The starting design is a 126-residue nanobody modelled against a phytanoyl-CoA dioxygenase family protein from Paenibacillaceae.

Target sequence: MLSDEVLDLIEPIIGPNIGLWSSHFICKDPYVGRATPWHEDSAYWNGRLSSFDKIVTVWLAIDRSNRENGCMRVIPGTHRGGFSEYEDIDTERNVFPTQIKGELDENKAVYFELEPGECSLHDSRIIHGAAPNTSPYRRCGYTMRYFSTEARVIPERNPGFKIWLARGKDIAGSPFVNA

Starting design: QVQLVESGGGLVQAGGSLRLSCAASGNDSSINPMGWYRQTPGSQRELVATIFSLAGVFAGNTNYVDSVKGRFTISGDNAKNTVYLQMSSLKPEDTAVYYCNLIEINIRRLSLDHYWGQGTQVTVSS

The predicted pose of the binder on its target:
Amino acid sequence: MLSDEVLDLIEPIIGPNIGLWSSHFICKDPYVGRATPWHEDSAYWNGRLSSFDKIVTVWLAIDRSNRENGCMRVIPGTHRGGFSEYEDIDTERNVFPTQIKGELDENKAVYFELEPGECSLHDSRIIHGAAPNTSPYRRCGYTMRYFSTEARVIPERNPGFKIWLARGKDIAGSPFVNA
Amino acid sequence: QVQLVESGGGLVQAGGSLRLSCAASGNDSSINPMGWYRQTPGSQRELVATIFSLAGVFAGNTNYVDSVKGRFTISGDNAKNTVYLQMSSLKPEDTAVYYCNLIEINIRRLSLDHYWGQGTQVTVSS
Repeated sequence: MLSDEVLDLIEPIIGPNIGLWSSHFICKDPYVGRATPWHEDSAYWNGRLSSFDKIVTVWLAIDRSNRENGCMRVIPGTHRGGFSEYEDIDTERNVFPTQIKGELDENKAVYFELEPGECSLHDSRIIHGAAPNTSPYRRCGYTMRYFSTEARVIPERNPGFKIWLARGKDIAGSPFVNA
Repeated sequence: QVQLVESGGGLVQAGGSLRLSCAASGNDSSINPMGWYRQTPGSQRELVATIFSLAGVFAGNTNYVDSVKGRFTISGDNAKNTVYLQMSSLKPEDTAVYYCNLIEINIRRLSLDHYWGQGTQVTVSS
């Protein structure tokens, strides 16, 4: 999660001062894995960080990830828009209680198909999601979120949330646990 | 084979301006962060500025080391496969060899290859 290989890749994208926002496994069980509704990661973090233009997510495939087992999909070009409006949805079918309001052209979606050990990268502002896993194959991956330390993590809006300084300096004065 | 051709270095008085150019050729990847590093004798190369954009997936990003923010601007011309570093309000501390860098990324395997130009000297006299 803090390996130099990942940090070397993202440094030219978000700069030399890198914080780790979160890392965790995300698995969609065979047959019953719920959909990940269309969303923007940055909309979730609105008010929690001072800026969102230098946040990237690396997703490492543990299992093969493809259309059959609910791989990630993005709507290209949507990272250039402002925040979308959101609406409530059924959590029995979806991993989140909200989704982007209105119609998206799902025919334009690009699917991130990965073999085990392969990775994908995406911008925090791009609209993305995943279909349910209705196949017999588990889809498990490891997600790592990195941000430029030029963004300040606002402690009052993130109680109990842990961040790690992964490379370089703490520019904005955030509450890194390994400081 | 990736080649990087740098131009625009030279001698300038403090407070002056220079524009560096780097034309790239031979790169196969659509994901090529590019940038400028600088090095003084006895030191490691220091990141100066980077530019990255991947249409459809990432918004454009530029990054700068703190010491050049507000004075240097990195930009790109995709049609010419060229990046520029506009350097303004130059200080003697900016004196260094400036290297163009191109990174070919294999996102799927988290691997990368760096390519470097031969370097161009920037000298800022007081």

Every structure and binding verdict here is a prediction from a modelled interface, not a measurement. Residues are numbered sequentially along each chain, not by an antibody scheme.

The binder's CDR3 lays hydrophobic side chains on the target's helical Leu9 and Pro12 and along its Cys119–Leu121 strand, with a salt bridge to target Glu118. CDR1 also meets Pro12, CDR2 reaches target Ile13, Gly77 and Asp123, and the framework hydrogen-bonds to target Lys54. Each candidate is compared with the parent sequence, the best design so far.

## A59K

Is A59K worth making in the binder? Probably not; binding is predicted to fall. Ala59 in CDR2 hydrogen-bonds through its backbone to target Asp123, while the lysine candidate has no reliable pose. A positive charge might seem to suit an aspartate, but the long side chain may not fit.

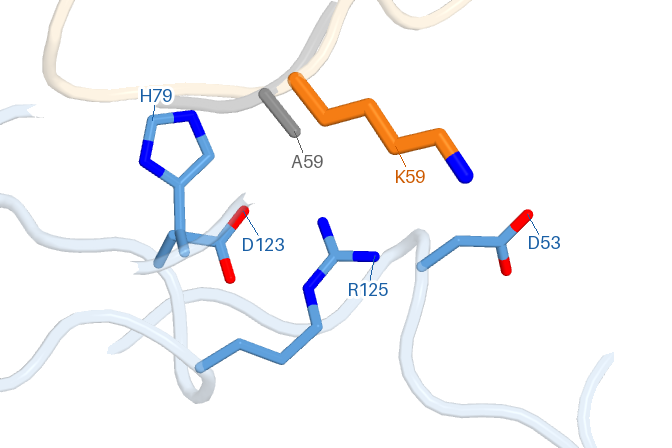
A59K near target Asp53, His79, Asp123 and Arg125, with the old side chain gray, the new one orange and target residues blue. In every panel, a dashed line is a polar contact in that particular model; the text goes by what most predictions agree on, which may be fewer bonds.

## F58R

Does F58R improve binding to the target? No, it is predicted to make binding worse. Phe58 in CDR2 rests against target Ile13, Val56 and Leu121 through Asp123. With arginine, the binder cannot be placed with confidence, perhaps because a charge suits this largely nonpolar patch poorly.

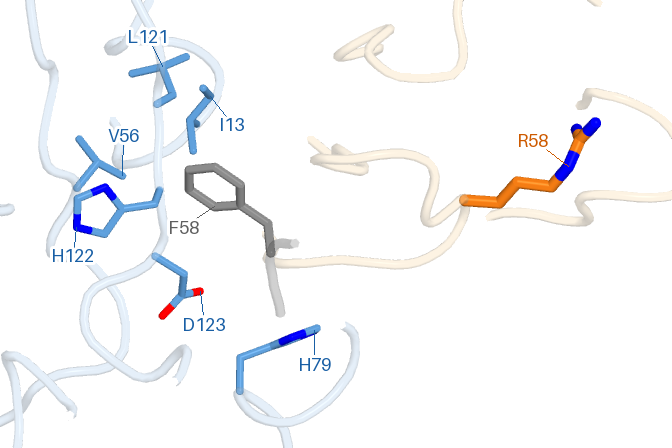
F58R laid onto the parent's pose, among target Ile13, Val56, Leu121, His122 and Asp123.

## R108Q

Is R108Q affinity-enhancing, affinity-reducing or neutral? Strongly affinity-reducing, by prediction. Arg108 in CDR3 forms the salt bridge with target Glu118, lies against Leu114 and hydrogen-bonds to the backbones of Glu113 and Cys119. Glutamine yields no dependable pose; being shorter and uncharged, it probably cannot replace that anchor.

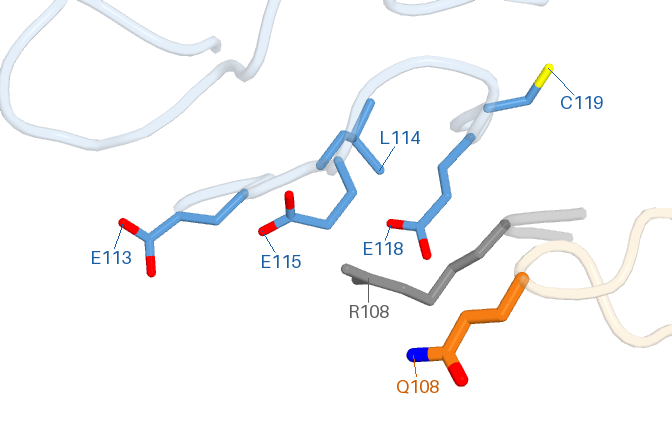
R108Q overlaid on the parent's pose, beside target Glu113, Leu114, Glu118 and Cys119.

## L112V

Can the L112V candidate out-bind the parent sequence? No, it is expected to fall far short. Leu112 in CDR3 leans on Asp8 and Leu9 of the target helix. The valine candidate's placement is uncertain, and its shorter side chain may fail to reach them.

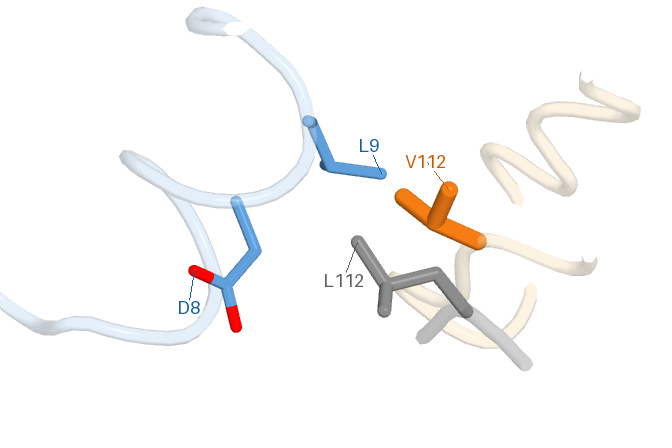
L112V beside target Asp8 and Leu9.

## V57S

Is V57S a gain-of-affinity mutation? No, predicted affinity drops sharply. Val57 in CDR2 only grazes target His79, Asp123 and Ile126, and serine leaves the pose unresolved. Such light contacts do not explain so large a loss.

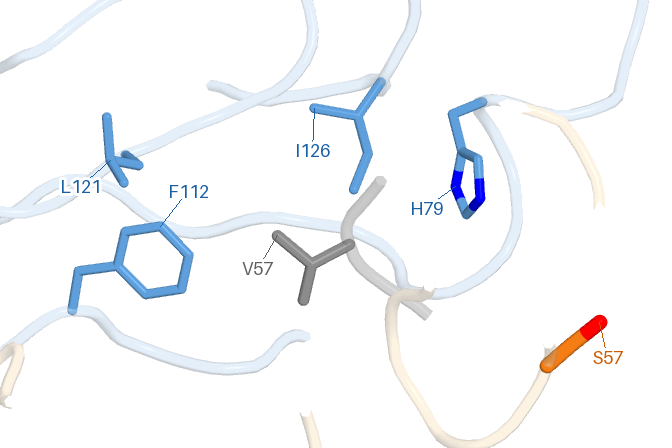
V57S laid onto the parent's pose, near target His79, Phe112, Leu121 and Ile126.

## I105L

Would I105L be worthwhile? Probably not; binding is predicted to fall steeply. Ile105 in CDR3 sits against target Leu9, and no convincing pose emerges with leucine. The two side chains match in size and hydrophobicity, so the position of the branch may be what matters.

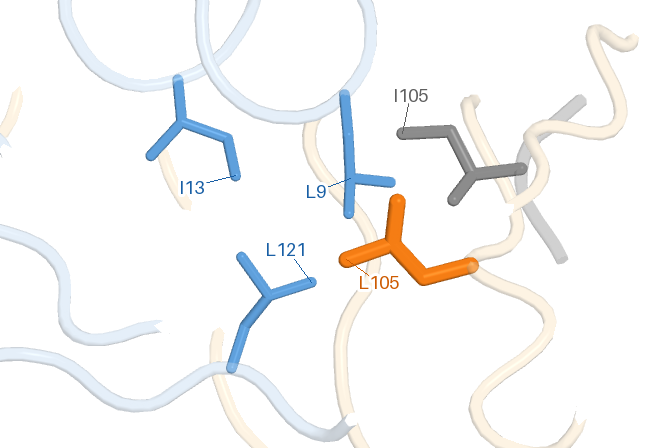
I105L with target Leu9, Ile13 and Leu121.

## G56H

Does G56H improve binding? No, modelled binding is worse. Gly56 in CDR2 shares a backbone-to-backbone hydrogen bond with target Gly77, whereas the histidine candidate has no trustworthy placement. That close approach may leave little room for a ring.

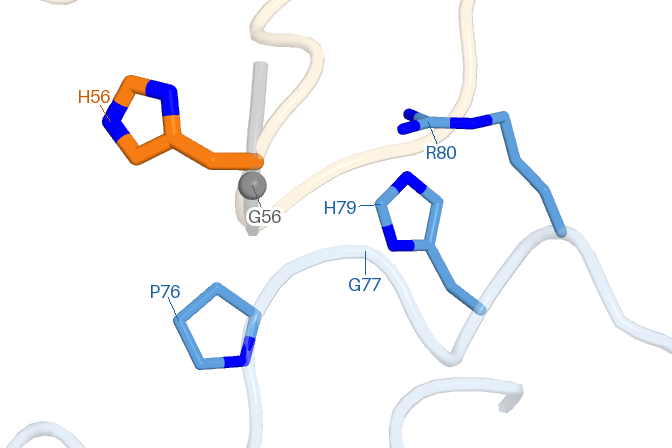
G56H near target Pro76, Gly77, His79 and Arg80.

## L110A

How should L110A be classed: enhancing, reducing or neutral? It is computed to reduce affinity greatly. Leu110 in CDR3 touches target Val6, Leu9 and Cys119, spanning helix and strand. Alanine gives no settled pose, and its lone methyl is probably too small to fill that space.

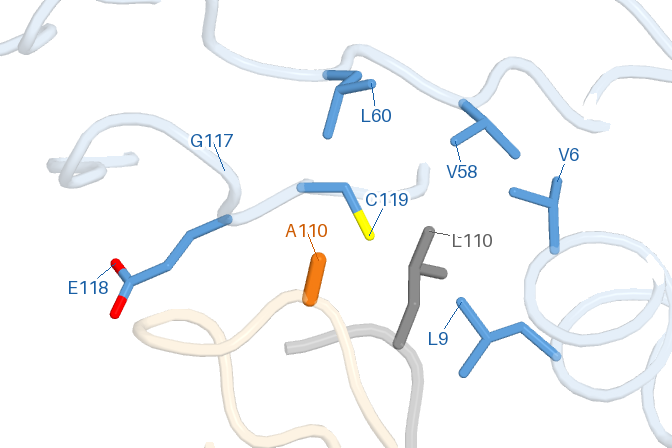
L110A among target residues including Val6, Leu9 and Cys119.

## L112E

Can L112E out-bind the parent sequence? No, it is predicted to fall well behind. Binder Leu112 covers target Asp8 and Leu9, but with glutamate the binding position is unclear. Repulsion from Asp8 may contribute, though the valine result suggests that leucine's nonpolar reach also matters.

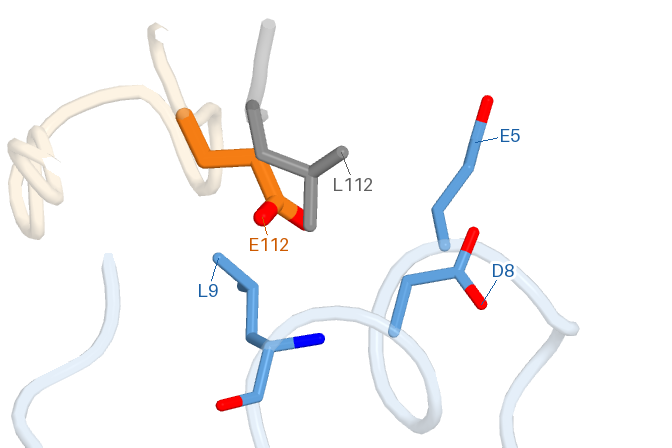
L112E beside target Glu5, Asp8 and Leu9.

## R108L

Is R108L a gain-of-affinity mutation? No, computed affinity is much lower, and no reliable pose is found. Leucine could in principle lie against target Leu114, but cannot reproduce arginine's side-chain bonding. As with glutamine, losing the salt bridge to target Glu118 is a likely cause.

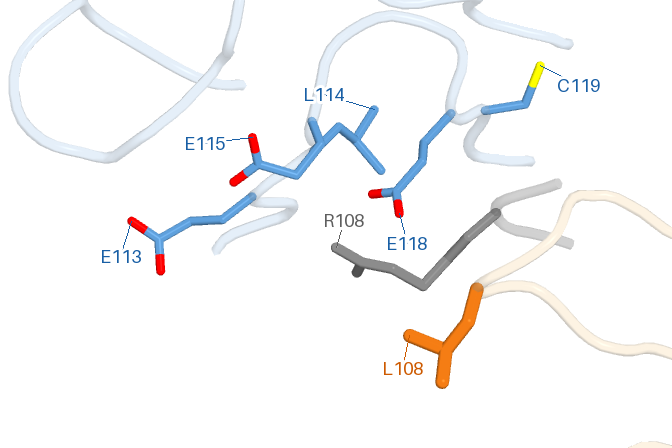
R108L overlaid on the parent's pose, with target Glu113, Leu114, Glu118 and Cys119.

## P33V

Is P33V worth making in the still unchanged starting design? Probably, yes. A large gain in binding is predicted. Pro33 in CDR1 contacts target Pro12, while valine reaches both Pro12 and Ile13, plausibly covering this hydrophobic patch better.

Contacts shift elsewhere too. Binder Leu54, Ala55 and Val57 gain packing against target Ile126, Pro76 and Gly77 respectively, while binder Leu110 loses target Val6 and binder Leu112 loses target Asp8. Some of the benefit may therefore come from reseating CDR2. P33V is carried into the parent sequence.

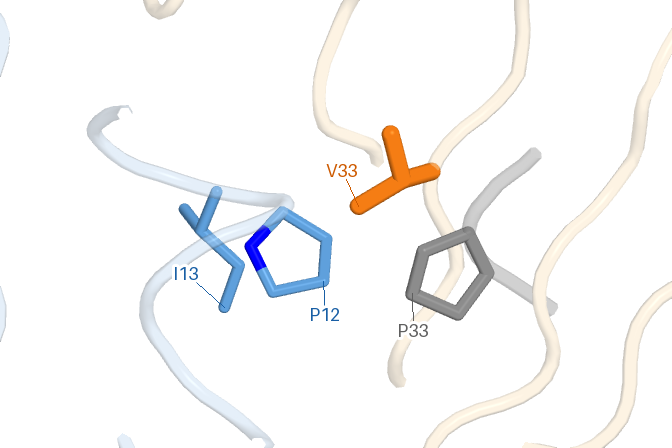
P33V beside target Pro12 and Ile13.

## A55V

Does adding A55V improve binding? Yes, an improvement is predicted. Ala55 in CDR2 touches target Pro76; valine keeps that contact and adds target Phe112. Its two extra methyl groups appear to bridge the two nonpolar rings. The parent sequence becomes P33V+A55V.

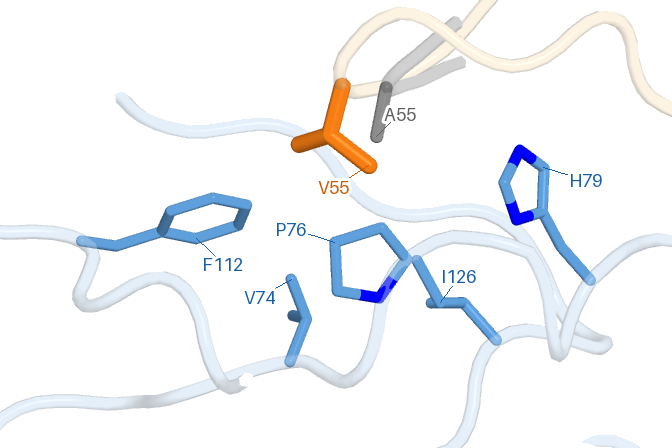
A55V near target Val74, Pro76, His79, Phe112 and Ile126.

## R108V

Is R108V enhancing, reducing or neutral? Affinity-reducing, in the prediction. Valine still touches target Glu118, but gives up the salt bridge, the hydrogen bond to Glu113 and the contact with Leu114. Binder Phe52, Leu54 and Ile107 also lose packing against target Leu121, His79 and Ser120 respectively. All three replacements point to a need for arginine's charge and reach, and Arg108 stays.

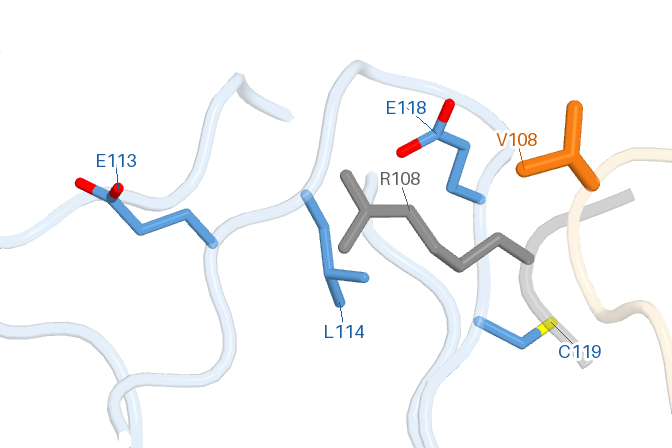
R108V with target Glu113, Leu114, Glu118 and Cys119.

## L54I

Can L54I out-bind the parent sequence? No, it is expected to fall short. Leu54 in CDR2 nestles against target His79, His122 and Ile126, and its backbone hydrogen-bonds to His79. Isoleucine still touches both histidines and picks up target Phe112, but loses Ile126 and the hydrogen bond. Branching nearer the backbone may disturb the loop's fit.

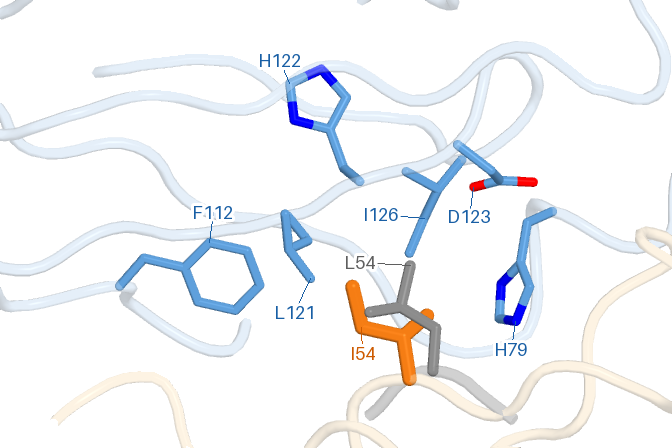
L54I among target His79, Phe112, His122 and Ile126.

## V33A

Is V33A a gain-of-affinity mutation? No, it greatly reduces predicted affinity. Binder Val33 covers target Pro12 and Ile13, whereas alanine merely brushes Pro12. Binder Leu54 loses its hydrogen bond to target His79, and a new one from binder Asn61 to target Arg125 apparently does not compensate. Neither alanine nor proline engages Ile13 here, which may explain valine's advantage.

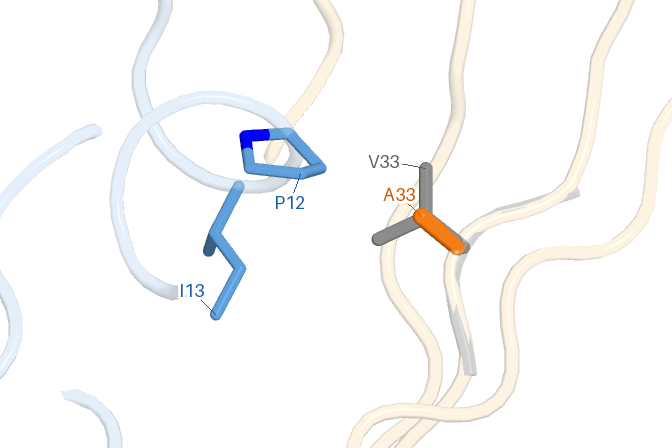
V33A beside target Pro12 and Ile13.

## N106T

Is N106T worth making? Not for binding; essentially no change is expected. Asn106 in CDR3 only skims target Leu9, and threonine makes no consistent target contact, so there is probably little to lose or gain. The parent sequence keeps asparagine.

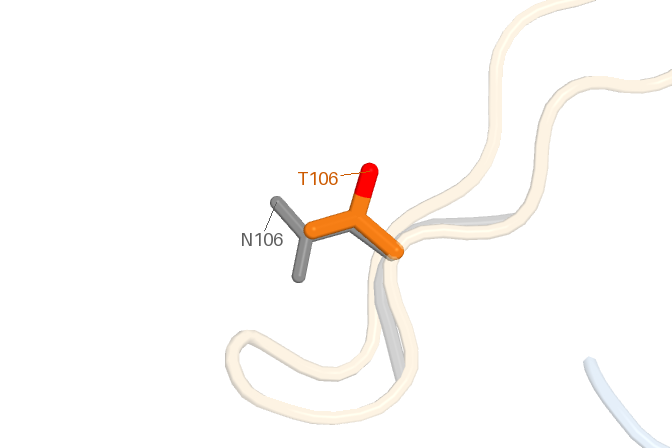
N106T, with no target residue close enough to be drawn.

## Which design comes out ahead?

P33V+A55V is the best overall, with a confidently modelled interface and predicted binding far better than the starting design's.

Final design: QVQLVESGGGLVQAGGSLRLSCAASGNDSSINVMGWYRQTPGSQRELVATIFSLVGVFAGNTNYVDSVKGRFTISGDNAKNTVYLQMSSLKPEDTAVYYCNLIEINIRRLSLDHYWGQGTQVTVSS

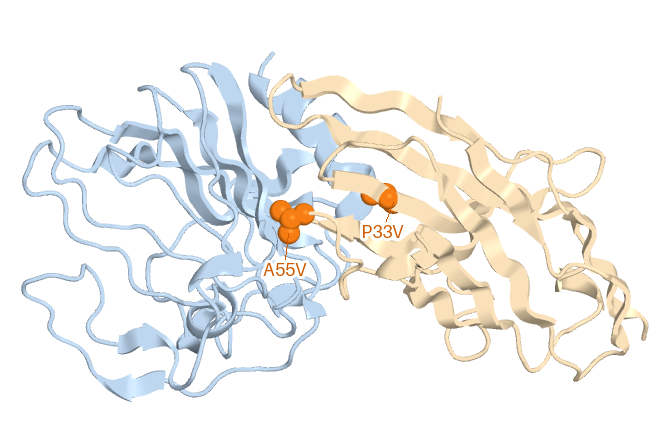
The whole final complex, target pale blue and binder pale orange, with the P33V+A55V side chains as orange spheres.

## What does this target want from a binder?

The predictions favor closely fitted hydrophobic side chains over the target's Leu9, Pro12 and Ile13: valine at binder position 33, isoleucine at 105, and leucine at 110 and 112. Around target Pro76, His79 and Phe112, they favor binder Leu54, Val55 and Val57. Polar anchoring comes from binder Arg108, paired with target Glu118. Binder Ile107 on the target strand and the framework's hydrogen bonds to target Lys54 persist in the final model, but are untested.

The changes to avoid are removing the arginine at 108, shrinking the hydrophobic contacts, or making them polar or charged. In the starting design, bulkier replacements for binder Gly56 and Ala59 also fare worse. Even exchanging leucine and isoleucine lowers predicted binding at 54 and 105, so shape appears to matter along with hydrophobicity.